User: The target is antibiotic biosynthesis monooxygenase from Flavobacteriia: MITRIVKLYFHPDKVQDFLDCFEDVKHKVNQFEGCRGMKLMRSETEVGLFFTYSQWDSESALENYRNSDTFKGLWSKIKPFFKEKSGAWTVADYYNGFNS

The starting antibody Fv, numbered sequentially along each chain, is: VH: EVKLEESGGGLVQPGGSMKLSCATSGFKFSKYDMDWVRQSPEKGLEWVAEIYSPERFYATYYAESVKGRFTISRDDSKRRVYLQMNTLRAEDTGIYYCTGSRQDIGGLKYWGQGTLVTVSA VL: DVVMTQTPLSLPVSLGNQASISCRSSQSLLAIDGNNQLHWYLQKPGQSPKLLIYKGSIRFSGVPDRFSGSGSGTDFTLKISRVEAEDLGVYFCSQSLQYPLTFGSGTKLEIK

Advisor: All structures and binding outcomes here are computed predictions, not experimental measurements.

User: Which binds more tightly, the light L101→D candidate or the starting design?

Advisor: The candidate is predicted to, and it becomes the current lead. In CDR-L3, leucine has no stable contact, whereas aspartate forms a salt bridge with target K85. That lysine loses its bridge to heavy E50 but gains a hydrogen bond to the light S96 backbone, so it may sit better against the light chain.

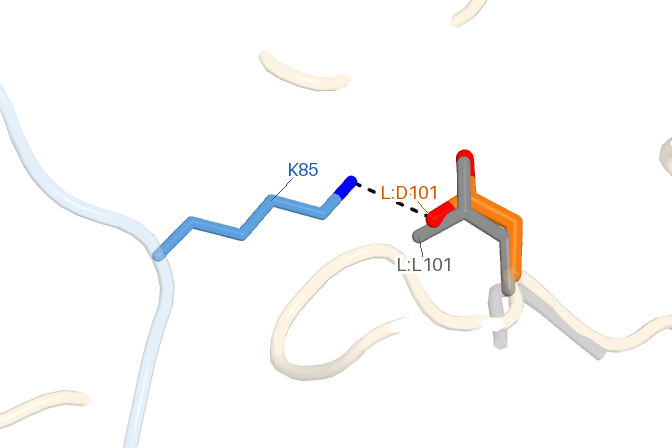
Light L101→D beside target K85, with the old side chain gray, the new one orange and the target blue. Only one of the repeated predictions is pictured each time, with dashes for its possible hydrogen bonds; the text goes by what most predictions agree on, which may be fewer bonds.

User: What is the effect of heavy F57→Y/light L97→R?

Advisor: Neutral, as modelled, so the lead stays. In CDR-H2, tyrosine hydrogen-bonds to target E59 but leaves target F71. In CDR-L3, arginine pairs with target E84 but approaches the like charge of target K83. Heavy P54, R56 and T60 also lose hydrogen bonds, so gains and losses may cancel.

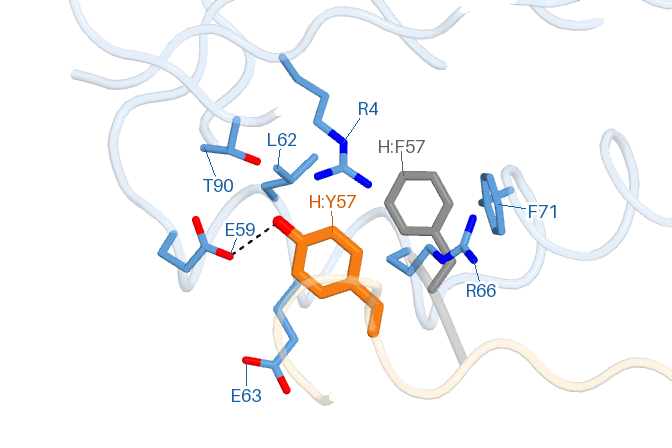
Heavy F57→Y with target R4, E59, R66 and F71.

User: What happens with light A31→H/I32→D?

Advisor: Predicted binding gets far weaker, and both swaps are dropped. In the lead's CDR-L1, A31 grazes target E84, while light I32 rests against target Y9, E46 and E84. The candidate cannot be placed reliably, so its contacts are unknown. Aspartate may be repelled by those glutamates, but the histidine could also be responsible.

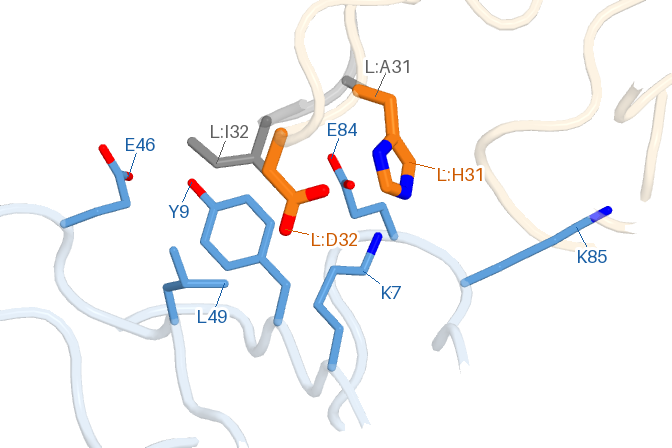
Light A31→H/I32→D laid onto the lead's pose, near target Y9, E46 and E84.

User: Say what heavy P54→K/F57→D does to the interaction.

Advisor: It tightens the predicted interaction, and both swaps carry forward. Heavy K54 keeps the backbone hydrogen bond to target R66 and adds a salt bridge to target E59. Heavy D57 still lies against target R66 and F71, and now pairs with the charges of target R4 and R66. Better charge matching is a plausible reason, though neither swap is tested alone.

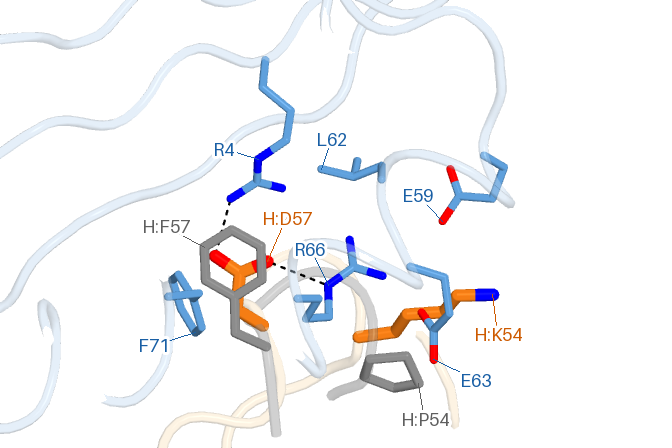
Heavy P54→K/F57→D with target R4, E59, R66 and F71.

User: Does light A31→S/I32→Y reduce the binder's hold?

Advisor: No, the modelled hold becomes firmer, making this the current lead. Serine hydrogen-bonds to target E84, which alanine hardly reaches. Tyrosine keeps the backbone bond to that glutamate and the contact with target Y9, and extends to target K7 and L49. The added bond, the broader packing or both may help.

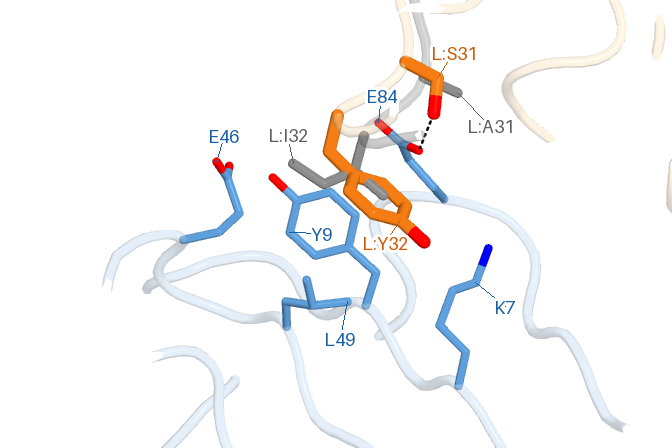
Light A31→S/I32→Y with target K7, Y9, L49 and E84.

User: Does light S96→A weaken binding?

Advisor: No, predicted binding looks unaffected, and the lead keeps serine. This CDR-L3 residue bonds to target K85 through its backbone, as alanine also does, so the hydroxyl seems dispensable.

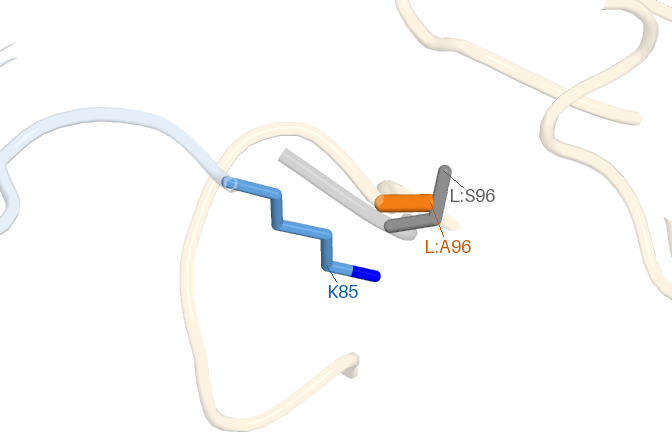
Light S96→A beside target K85.

User: Which binds more tightly, light L97→Y or the current lead?

Advisor: The lead does in the prediction, so leucine stays. Both side chains lie against target E84, and tyrosine even adds a hydrogen bond to it. The contacts do not explain the decline.

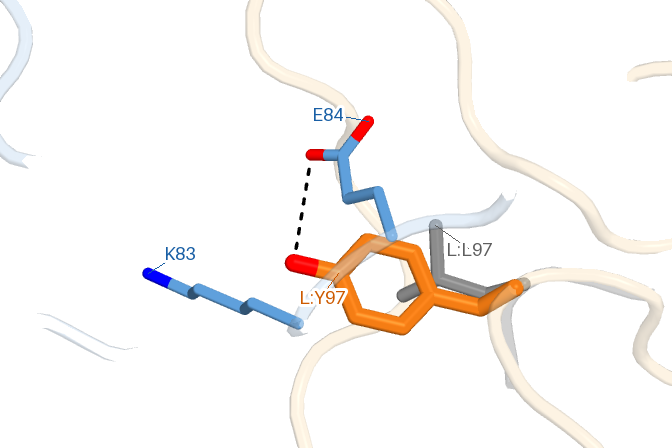
Light L97→Y with target K83 and E84.

User: What is the effect of heavy A59→V?

Advisor: Positive, by prediction, and the swap joins the lead. Alanine in CDR-H2 touches target W75, while valine also reaches target K79. Its extra methyl groups probably fill space between the indole ring and the lysine's hydrocarbon stem.

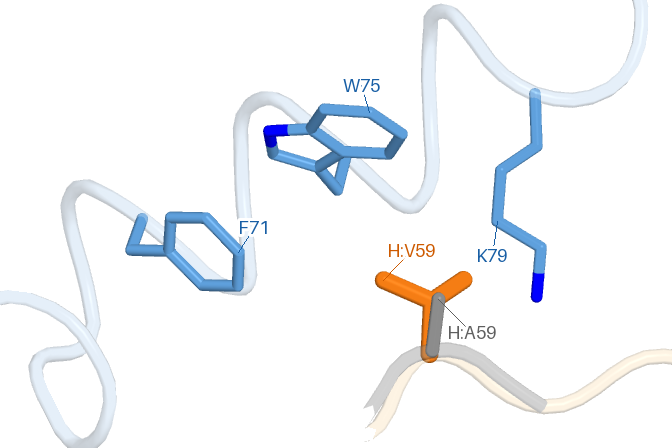
Heavy A59→V with target F71, W75 and K79.

User: What happens if we go with heavy E55→Q?

Advisor: Computed binding is roughly unchanged, so glutamate remains. Both CDR-H2 residues bond through their backbone to target R4, touch target W89 and hydrogen-bond to the target T90 backbone. Glutamine adds a bond to the target A88 backbone without evident benefit. The negative charge appears unnecessary here.

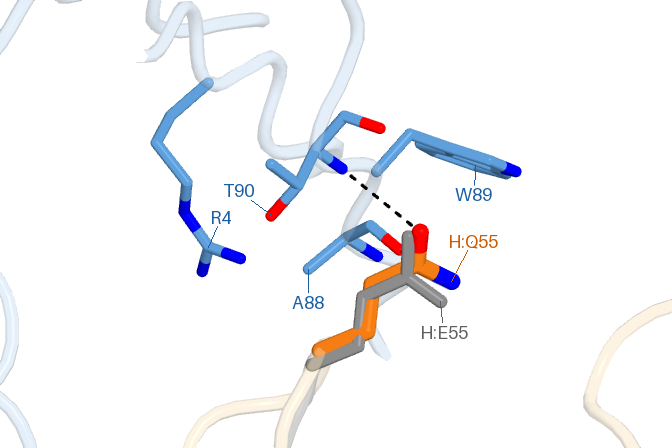
Heavy E55→Q with target R4, A88, W89 and T90.

User: Say what heavy K54→E does to the interaction.

Advisor: Nothing notable; the modelled interaction holds, and lysine stays. Glutamate trades the salt bridge with target E59 for one with target R66, while sitting near the acidic target E59 and E63. The backbone bond to the arginine persists. This patch offers partners of both signs, which may be why either charge works.

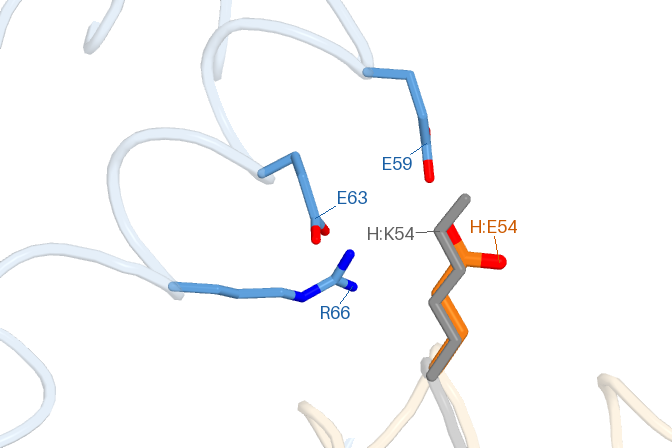
Heavy K54→E with target E59, E63 and R66.

User: Does light Y32→L/Q98→W reduce the hold?

Advisor: Yes, the predicted hold is greatly reduced, and neither swap is kept. Leucine retains target Y9, L49 and the backbone bond to target E84, but exchanges target K7 for E46. In CDR-L3, tryptophan settles against target K83, which glutamine only brushes. These modest changes do not explain so large a loss or show which swap causes it.

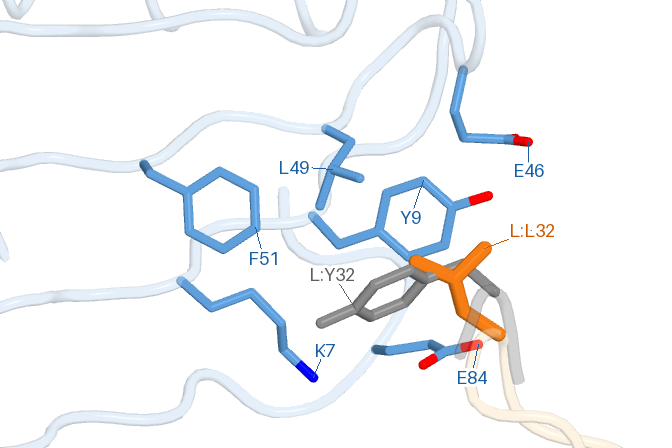
Light Y32→L with target K7, Y9, E46 and L49.

User: Does light Y32→V weaken binding?

Advisor: No, it looks unaffected in the prediction, and the lead keeps tyrosine. Valine contacts target Y9, E46, L49 and E84 and preserves the backbone bond. Neither an aromatic ring nor contact with target K7 therefore seems essential.

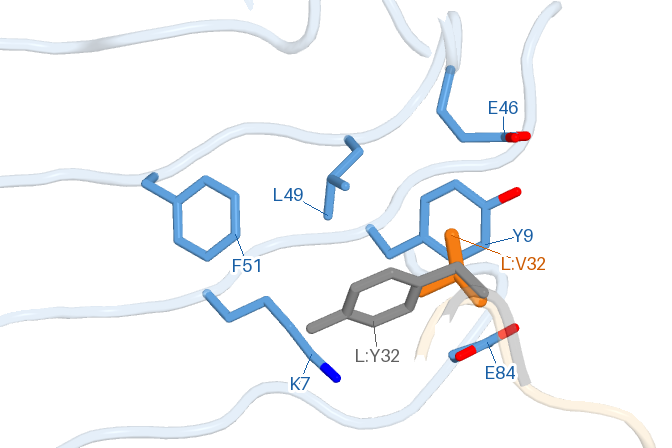
Light Y32→V with target Y9, E46, L49 and E84.

User: Compare heavy V59→A/light Y32→L with the current lead: which binds more tightly?

Advisor: The lead, by a wide predicted margin, so it stands. Alanine gives up valine's packing against target W75 and K79, and heavy K54 loses its salt bridge. Leucine again exchanges target K7 for E46. Undoing the helpful valine probably costs something. Both candidates with light L32 fare much worse, which casts suspicion on leucine, but each carries another swap, and its contacts resemble those of the tolerated light V32.

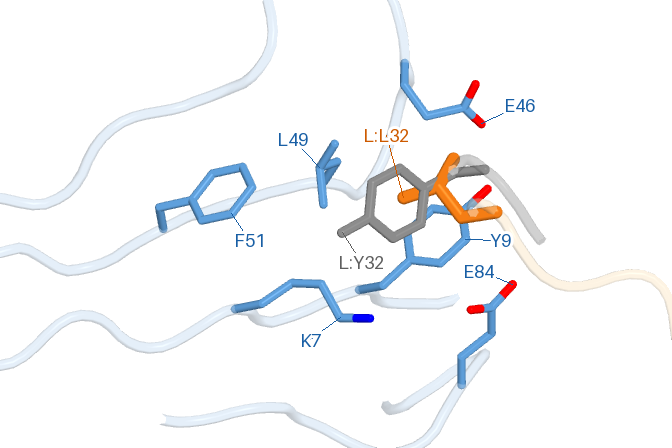
Light Y32→L with target K7, Y9, E46, L49 and E84.

User: What is the effect of light S96→G?

Advisor: Neutral, as computed, so serine remains. Glycine keeps the backbone hydrogen bond to target K85, just as alanine does, again suggesting that the main chain does the work here.

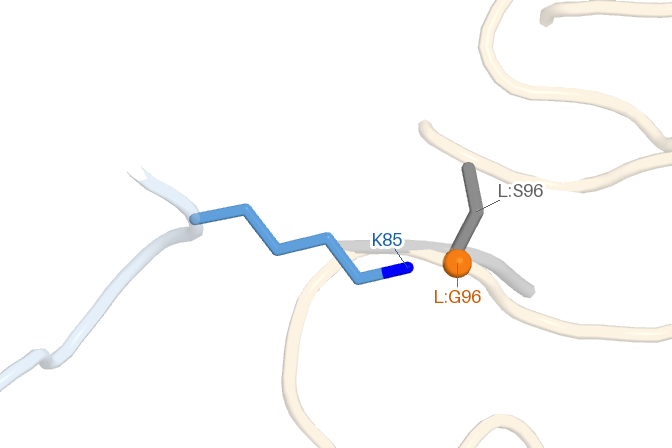
Light S96→G beside target K85.

User: What happens with heavy E55→Y?

Advisor: Binding is predicted to weaken, and the swap is dropped. Tyrosine keeps the backbone bond to target R4 but loses the contact with target W89 and the bond to target T90. Heavy K54 also parts from target E59. The ring probably fits poorly where flexible glutamate or glutamine can reach the target's backbone.

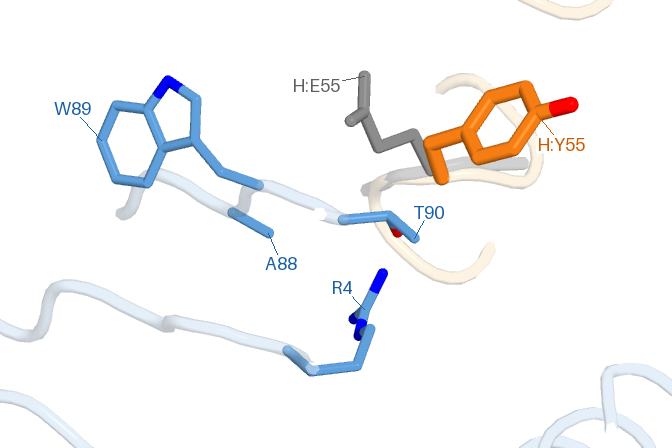
Heavy E55→Y with target R4, A88, W89 and T90.

User: Which design is best overall?

Advisor: The one carrying heavy P54→K/F57→D/A59→V and light A31→S/I32→Y/L101→D. It is predicted to bind far better than the start, with a confidently modelled interface.

Its sequence is: VH: EVKLEESGGGLVQPGGSMKLSCATSGFKFSKYDMDWVRQSPEKGLEWVAEIYSKERDYVTYYAESVKGRFTISRDDSKRRVYLQMNTLRAEDTGIYYCTGSRQDIGGLKYWGQGTLVTVSA VL: DVVMTQTPLSLPVSLGNQASISCRSSQSLLSYDGNNQLHWYLQKPGQSPKLLIYKGSIRFSGVPDRFSGSGSGTDFTLKISRVEAEDLGVYFCSQSLQYPDTFGSGTKLEIK

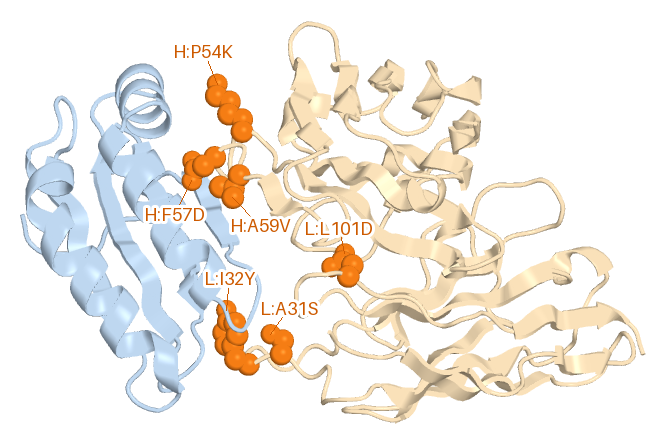
The final complex, with the target pale blue, the binder pale orange and side chains that differ from the start as orange spheres.

User: What does this target want from a binder?

Advisor: On the heavy chain, the predictions favor aspartate at 57 facing target R4 and R66, together with lysine or glutamate at heavy 54. They favor a compact hydrophobic valine at heavy 59 against target W75 and K79, and glutamate or glutamine at heavy 55 to reach target W89 and T90.

On the light chain, they favor aspartate at 101 to pair with target K85, and serine at light 31 bonding to target E84, combined with tyrosine or valine at light 32 against target Y9 and L49. Light 96 binds through its backbone and accepts serine, alanine or glycine.

They disfavor tyrosine at heavy 55 or light 97, the light H31/D32 pair, and light L32 combined with either light W98 or heavy A59. An added hydrogen bond does not by itself guarantee better predicted binding.